Reading the interface between a minibinder and a Psychrobacter protein

A loop phenylalanine, flanked by an aspartate and a run of hydrophobic strand residues, was the landmark of this site. The target was an endonuclease/exonuclease/phosphatase family protein from Psychrobacter, and the binder had 93 residues. Nothing here was measured, and every structure and outcome is a computed prediction.

Target sequence: MLEDIAPKAVIDIPDIGLYQRFNRPPLVVRVDAFGQPITIITAHLKSKRAFFLRDESGNLLEDMDDPNIRVRAKLRSLCMRAAEAASIRMSIIERLRHTREPLILLGDMNDVTGSVTTQLMAETGEVNYDKGMRDVALFDAARIQARYGWMKDVAYTHIYQGMPEVIDQLFVSEEFLPDSKFSLGQVERVDYFNDHLKWDYADRVIDHGIIRAKIKLND

Starting binder: GRRGEQAVFAIELDDNRLPVYAALVRYEDDPERRTRSFTLLVIFDGRRSEITLTYDDGRLVPAEVDDDFRVEVDVERDDDGRERQVAVIRPRR

The predicted pose of the binder on its target:
């Protein structure tokens, strides 16, 4: 069976057993519009919502109202998300070490950029002094964008109980750093579109903010 | 996002003359039928298409080809020798 990304990371999750899968398998696409293929990975990591045990018919096997059961169910979701993040990290390493193709990772990480699970996948800020290790690292497009003086009004993609969060992110490989000798271009700017989250929209088609990266390719 | 439409992500590539826009606009998963589908909005040089990639039991079904874009499937091997698929979207020339 062919998969876009193999779920190579394995974790033994209490009451679940070995977890070696994706709740939502990621997609890998190459876009080649200028003779330069760019690899795009979309990820939707396991949510923070409690994962309760169910039988094969979908019937609950646990009391969802028991607070200790809820803690275990949330722990299962965290472990699942971490395993998925690690599997994507392994695929990113393979792809970047062999092809030098520019790579963009984006999607719903279900946690903030600085979280342990998101950083396990993206490994931003984990780049060592060794320049060779930098070629497998990713970089947060919002942090490296060329625009200076960007107003701080409101980078968020989700509102939970009135609290705005950025749980959708966009990361790029070294080829999008202007100072890299492998530079293909740079992130010009990152925009967040989230007005639809603040109001009582009858249109509930999209319940996350939209993140857009504008990337300028070198001549 | 569990609905027929997901959070929209957009990448705009600007080659000074020929911007390319790609966004994932829909993901559907049916584990019982072992199918997954991904719908992408792709724009190149004023050409616009929604391209749906469909996987049946892990295999990419031949994608519908429109007049403006083509989809090719590359099969690669990872470091463990497992085969994997990559859909390559190109404008027609």
């Amino acid at each position: 069976m062919l998969e876009d990304i193999a779920p190579k990371a394995v974790i033994d999750i209490p009451d679940i057993g070995l977890y070696q899968r994706f709740n939502r398998p990621p997609l890998v696409v190459r876009v080649d519009a200028f003779g330069q293929p760019i690899t795009i990975i979309t990820a939707h990591l396991k949510s923070k919502r409690a994962f309760f045990l169910r039988d094969e018919s979908g019937n609950l096997l646990e009391d969802m109202d028991d607070p200790n059961i809820r803690v275990r169910a949330k722990l299962r979701s965290l472990c699942m998300r971490a395993a998925e993040a690690a599997s994507i990290r392994m695929s990113i390493i393979e792809r970047l070490r062999h092809t030098r193709e520019p790579l963009i990772l984006l999607g719903d990480m279900n946690d903030v950029t600085g979280s342990v699970t998101t950083q396990l996948m993206a490994e931003t800020g984990e780049v060592n002094y060794d320049k060779g290790m930098r070629d497998v690292a990713l970089f947060d497009a919002a942090r490296i964008q060329a625009r200076y003086g960007w107003m701080k009004d409101v980078a968020y993609t989700h509102i939970y109980q009135g609290m705005p969060e950025v749980i959708d992110q966009l990361f790029v490989s070294e080829e999008f750093l202007p100072d890299s000798k492998f530079s293909l271009g740079q992130v010009e700017r990152v925009d967040y579109f989230n007005d639809h989250l603040k109001w009582d929209y009858a249109d509930r088609v999209i319940d996350h903010g939209i993140i857009r990266a504008k990337i300028k390719l070198n001549d | 996002g569990r609905r027929g439409e997901q959070a929209v992500f957009a990448i705009e590539l600007d080659d000074n003359r020929l911007p390319v826009y790609a966004a994932l606009v829909r993901y559907e998963d049916d584990p019982e039928r072992r199918t997954r589908s991904f719908t992408l909005l792709v724009i190149f040089d004023g050409r616009r298409s929604e391209i749906t990639l469909t996987y049946d039991d892990g295999r990419l079904v031949p994608a519908e080809v429109d007049d403006d874009f083509r989809v090719e499937v590359d099969v690669e091997r990872d470091d463990d020798g497992r085969e994997r698929q990559v859909a390559v979207i190109r404008p027609r020339r």

Binder strand 2 (residues 9–15) paired backbone to backbone with target I211–L217, while strand 8 paired with target R30 and D32. Binder V20 and F44 rested against that phenylalanine, F34.

The first round tried D14→E in strand 2, where the aspartate made backbone hydrogen bonds to target I215 and L217, close to the like charge of E188. The variant ranked higher and became the current lead. Glutamate kept those bonds and added a salt bridge to target K214, probably thanks to its extra methylene.

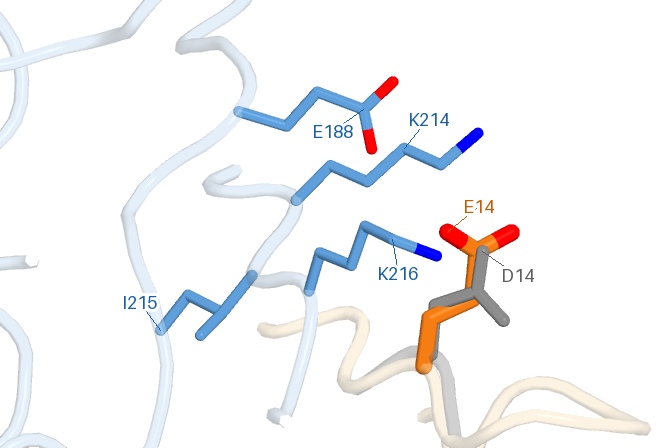
D14→E beside target E188, K214, I215 and K216, with the old side chain gray, the new one orange and target residues blue. Dashes in these pictures mark polar contacts in a single prediction; the text counts only contacts that most of the models share.

Next came L13→Y/E83→N/A87→G. In strand 2, L13 packed against target I215. In strand 8, E83 grazed target L2 and E3, and A87 bonded to the R30 backbone. The combination ranked far lower, with no reliable placement on the target. Tyrosine may have been too bulky, or glycine may have loosened the strand.

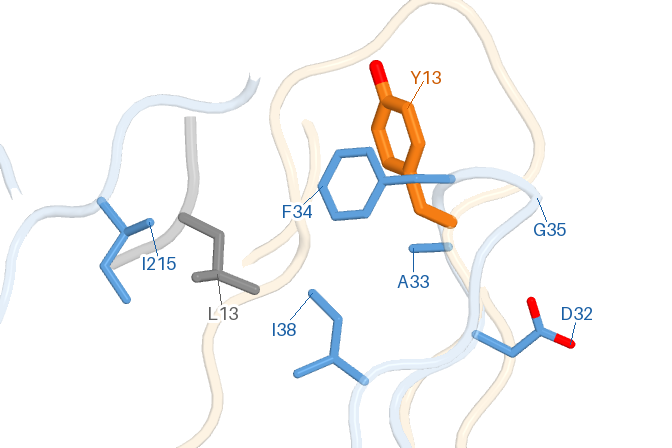
L13→Y, overlaid on the earlier pose, near target F34, I38 and I215.

F38→W enlarged a strand 4 residue lying against target L27. The ranking was essentially unchanged, and the current lead stayed. Tryptophan also reached target T42, while the bridge from binder E14 to target K214 disappeared. There seemed to be room for a larger ring, but no net reward.

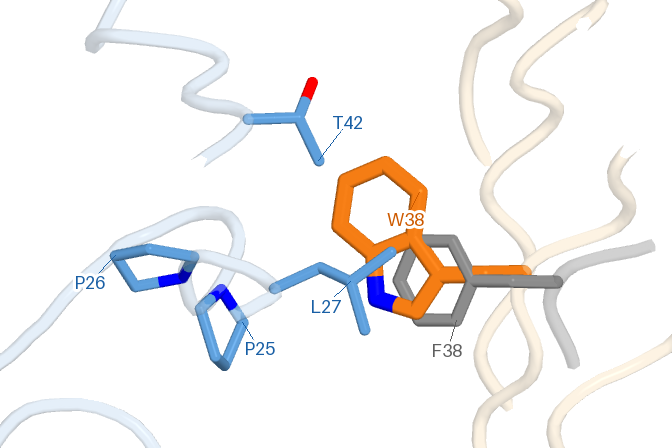
F38→W beside target P25, L27 and T42.

Binder R84, in strand 8, formed a salt bridge with target E94 and leaned on R95. R84→F was expected to reduce affinity sharply. No dependable pose emerged, suggesting that the charge pair mattered and an aromatic ring suited this charged helix poorly.

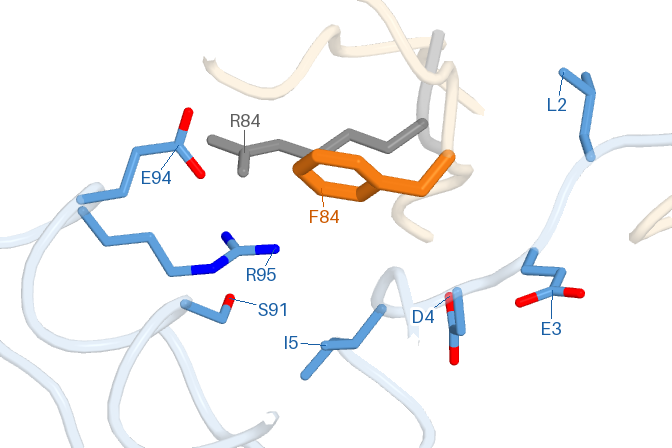
R84→F near target D4, E94 and R95.

The following round combined N16→G/Y55→I/E83→L. Loop residue N16 brushed target D219, Y55 in strand 5 hydrogen-bonded to target D4 and packed against L27, and E83 made only glancing contact. The trio underperformed badly in silico and could not be placed with confidence. Losing the tyrosine's contacts is one plausible, unisolated cause.

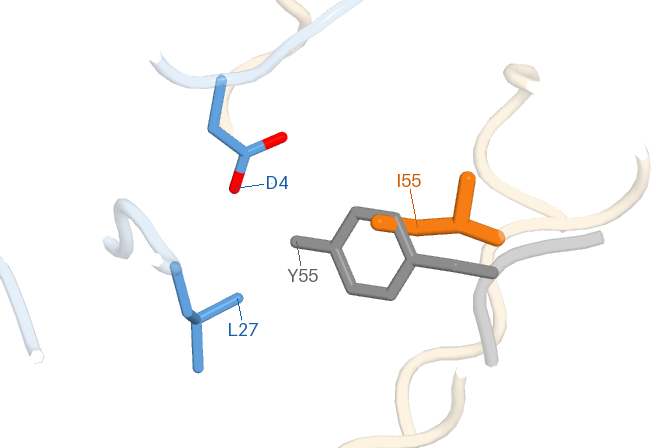
Y55→I, overlaid on the earlier pose, with target D4 and L27.

R90→L replaced the strand 8 arginine that formed a salt bridge with target D32. It was predicted to impair binding severely, and the pose became uncertain. Leucine offers a carboxylate no charge partner, which likely explains the loss.

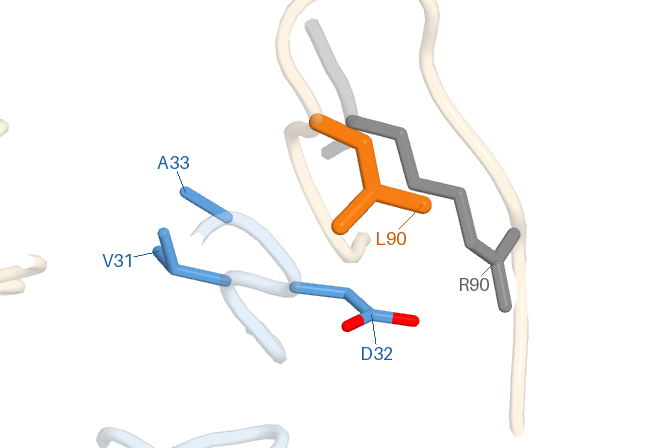
R90→L, overlaid on the earlier pose, beside target V31, D32 and A33.

In strand 8, Q85 lay along target L2, E3 and D4, hydrogen-bonding to the last two. With Q85→E, the design ranked lower. Glutamate retained just a faint contact with D4, probably because the two acidic target residues repelled it.

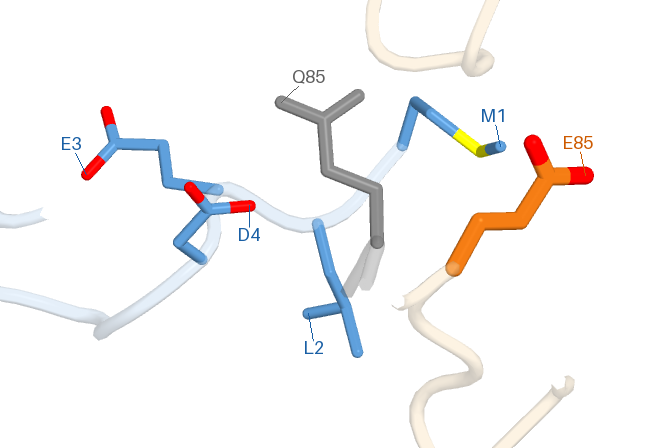
Q85→E alongside target M1, L2, E3 and D4.

Q6→V/F44→W/V86→Y altered three strands. Q6 had touched target V205, F44 target F34, and V86 target V28, V29 and R30. The set was expected to reduce affinity greatly. V6 had no lasting contact and W44 scarcely met F34, while Y86 hydrogen-bonded to R30 but left V29. Lost packing may have outweighed the new bond.

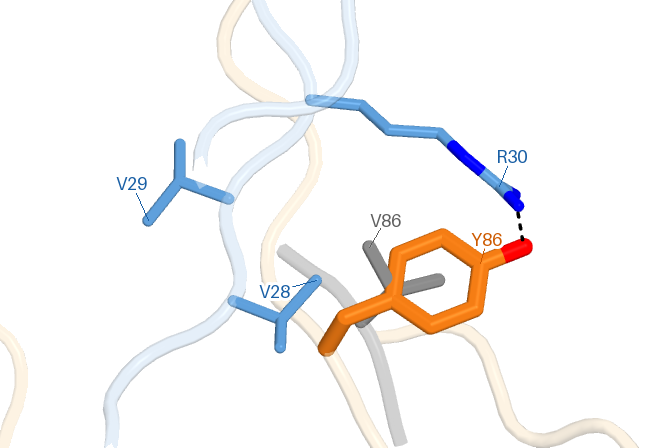
V86→Y against target V28, V29 and R30.

Then came F9→S/D15→R/Q85→N. In strand 2, F9 packed against target T42, L106 and G107, and D15 had no stable partner. Q85 still lay along the target's N-terminus. This variant ranked far higher and became the current lead. R15 packed against target F34 and L217 and hydrogen-bonded to the backbones of F34, N218 and D219. S9 kept only L106, N85 hardly touched the target, and binder E14 lost its salt bridge. Arginine's long reach is a tempting explanation, but none of the three was tested alone.

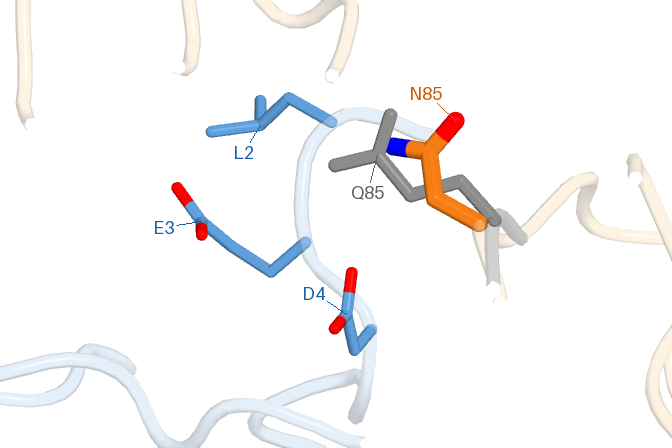
Q85→N alongside target L2, E3 and D4.

V88→F put a ring in strand 8 where valine had rested on target R30. It underperformed by a wide margin in silico. Phenylalanine added contacts with target V31, D32 and P37, but binder L13 lost target I38, R15 lost its bond to target F34, and E76 lost its salt bridge to target R30. The bulk apparently disturbed its neighbours.

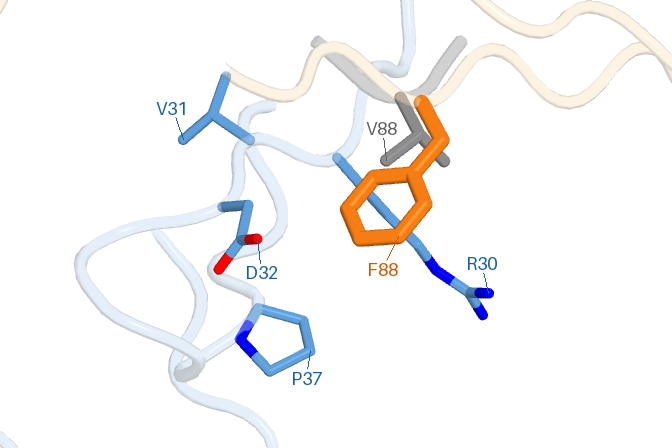
V88→F among target R30, V31, D32 and P37.

In R15→E/R36→L/E83→Q, the binder exchanged the arginine spanning target F34 and L217–D219, a strand 4 arginine on target P25, and a glutamate without steady contacts. The result was predicted to impair binding heavily. L36 still met P25 and Q83 stayed unengaged, whereas E15 held none of the arginine's contacts, making position 15 the main suspect.

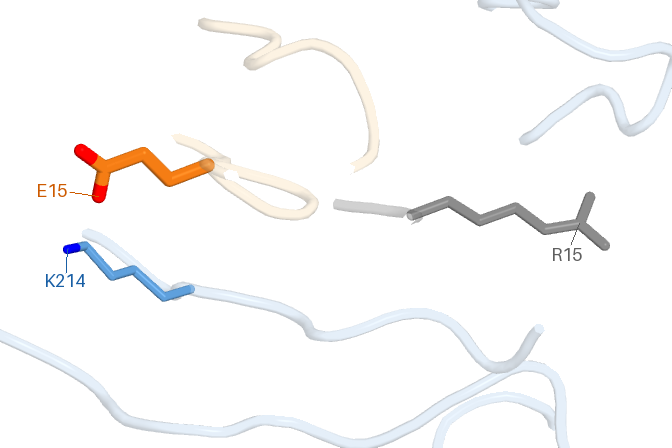
R15→E, with the old binder overlaid on the new pose and target K214 drawn.

V86→T gave a hydroxyl to a strand 8 residue that now packed only against target R30. It outperformed the current lead in silico and replaced it. Threonine touched target V28 and R30 and hydrogen-bonded to R95, and binder V8 gained a backbone bond to target I211. Keeping valine's branched shape while adding a polar group probably suited this partly charged spot.

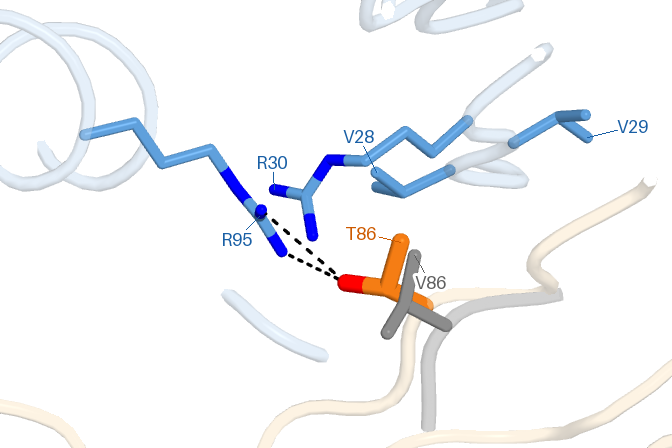
V86→T with target V28, V29, R30 and R95.

A10→F/R15→Y/I89→Q involved both pairing strands. A10 bonded to the backbones of target I211 and A213, R15 lay on target F34 and L217, and I89 packed against target V29 while pairing with R30 and D32. The design ranked far lower and had no trustworthy pose. Crowding at position 10 or lost side-chain contacts at the other two could each be responsible.

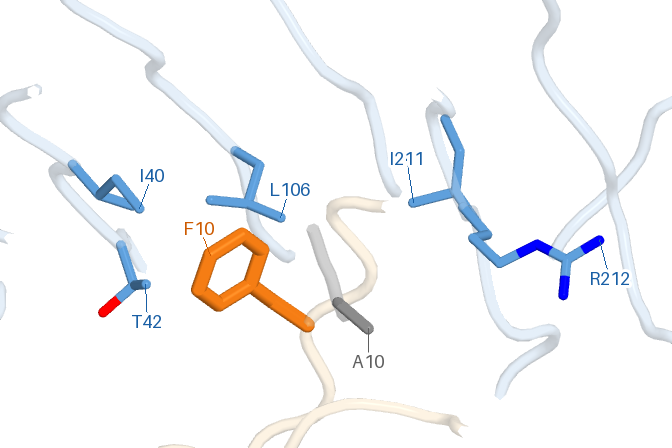
A10→F near target I40, T42, L106, I211 and R212.

Another round tried Y27→F/F38→V/R82→A. Binder Y27, in strand 3, rested on target R24, F38 covered target P25 and L27, and R82 in strand 8 skimmed target A6–K8. A large reduction in affinity was predicted. The binder shifted, with its F27 moving to target T42 and its V38 keeping only L27. Thinner packing around target R24 and P25 may have let it slide.

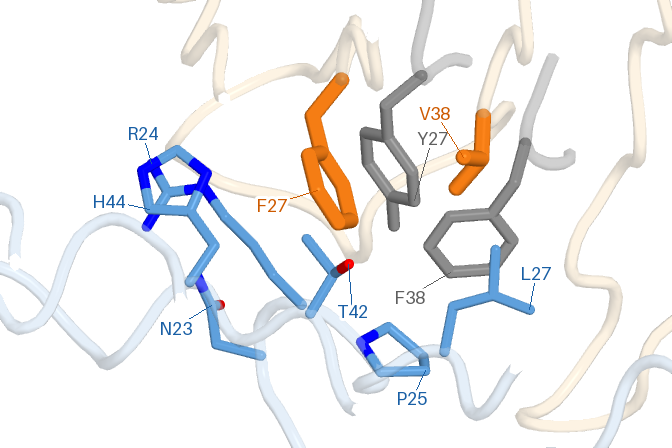
Y27→F and F38→V near target R24, P25, L27 and T42.

Binder E12 paired with target A213 and I215, L40 in strand 4 packed against target L27 and V29, and R90 bridged to target D32. E12→D/L40→W/R90→K ranked much lower. All those contacts survived and tryptophan added target T42, but the pose moved and binder V8 lost its bond to target I211. The local contacts do not explain the loss.

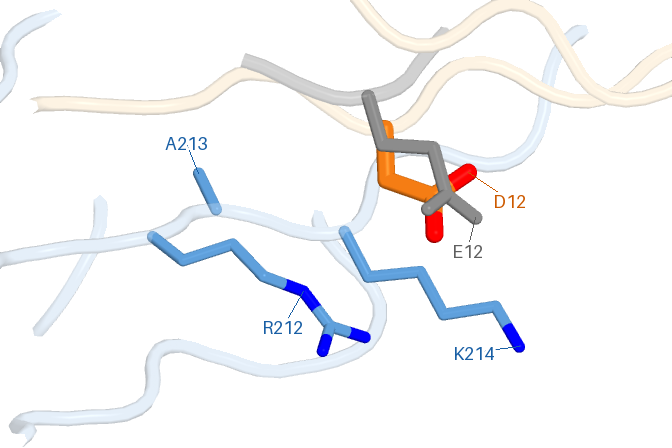
E12→D beside target R212, A213 and K214.

R90→F placed an aromatic ring at the arginine paired with target D32. It underperformed markedly in silico. The ring made little contact with D32 and the binder shifted. As with leucine, the missing salt bridge was the likely cause.

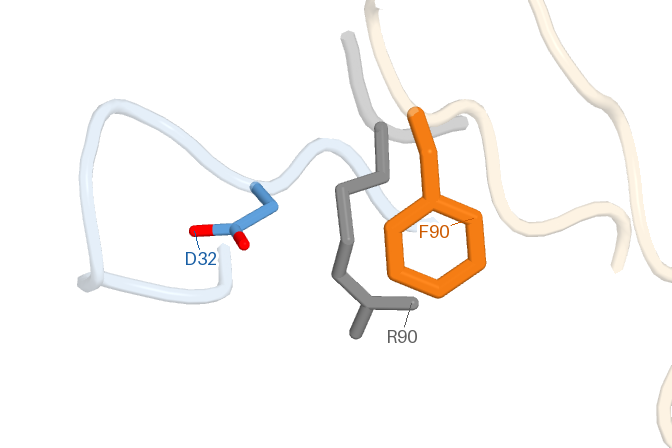
R90→F facing target D32.

L24→I changed a strand 3 residue in light contact with target R24 and T42. It ranked lower. Isoleucine settled against T42, but binder T86 lost its hydrogen bond to target R95. The contacts leave that distant effect unexplained.

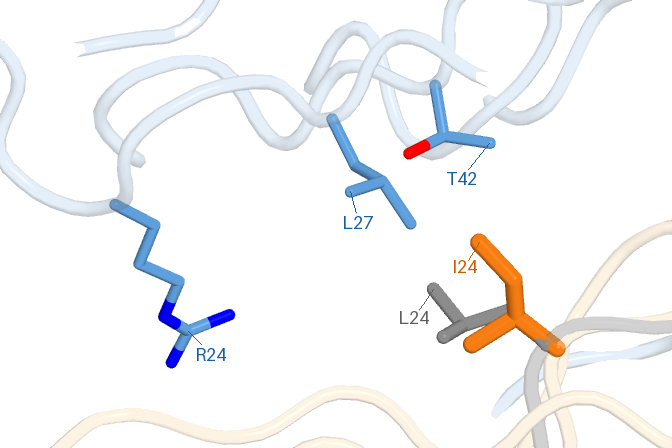
L24→I near target R24, L27 and T42.

The best design overall carried F9→S/D14→E/D15→R/Q85→N/V86→T. It ranked far higher than the start, with a confidently predicted interface.

Final binder: GRRGEQAVSAIELERNRLPVYAALVRYEDDPERRTRSFTLLVIFDGRRSEITLTYDDGRLVPAEVDDDFRVEVDVERDDDGRERNTAVIRPRR

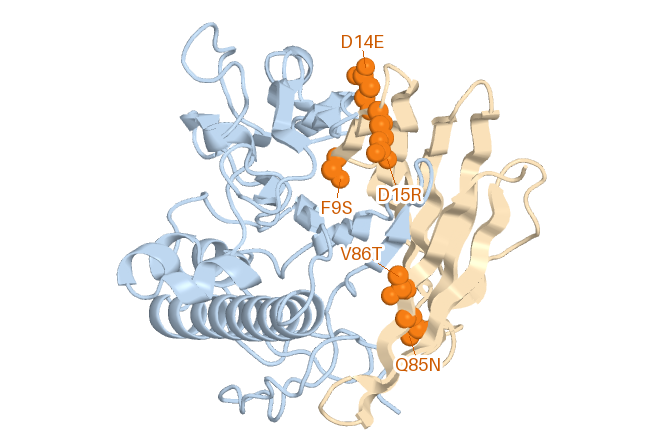
The final complex, target pale blue and binder pale orange, with side chains that differ from the start shown as orange spheres.

For this target, the predictions favor two backbone pairings, with binder 8–14 along target I211–L217 and binder 87–89 along target V28–D32. Hydrophobic side chains filled in around them in the best design: I11 on target I104, L106 and L170, L13 on target I38 and I215, F38 and L40 on target L27, and V20 and F44 on target F34.

Among polar residues, they favor arginine at binder 84 facing target E94, arginine at 90 facing target D32, and threonine at 86 within reach of target R95. Glutamate was preferred to aspartate at 14, although its salt bridge did not last. Arginine at 15, against target F34 and L217, also looked valuable, on evidence from combined replacements only.

They argue against hydrophobic replacements for the arginines at 84 and 90, an acid at 85 beside target E3 and D4, a bulky ring at 88, and isoleucine at 24. Extra contacts alone, as at 38 and 88, did not raise predicted affinity.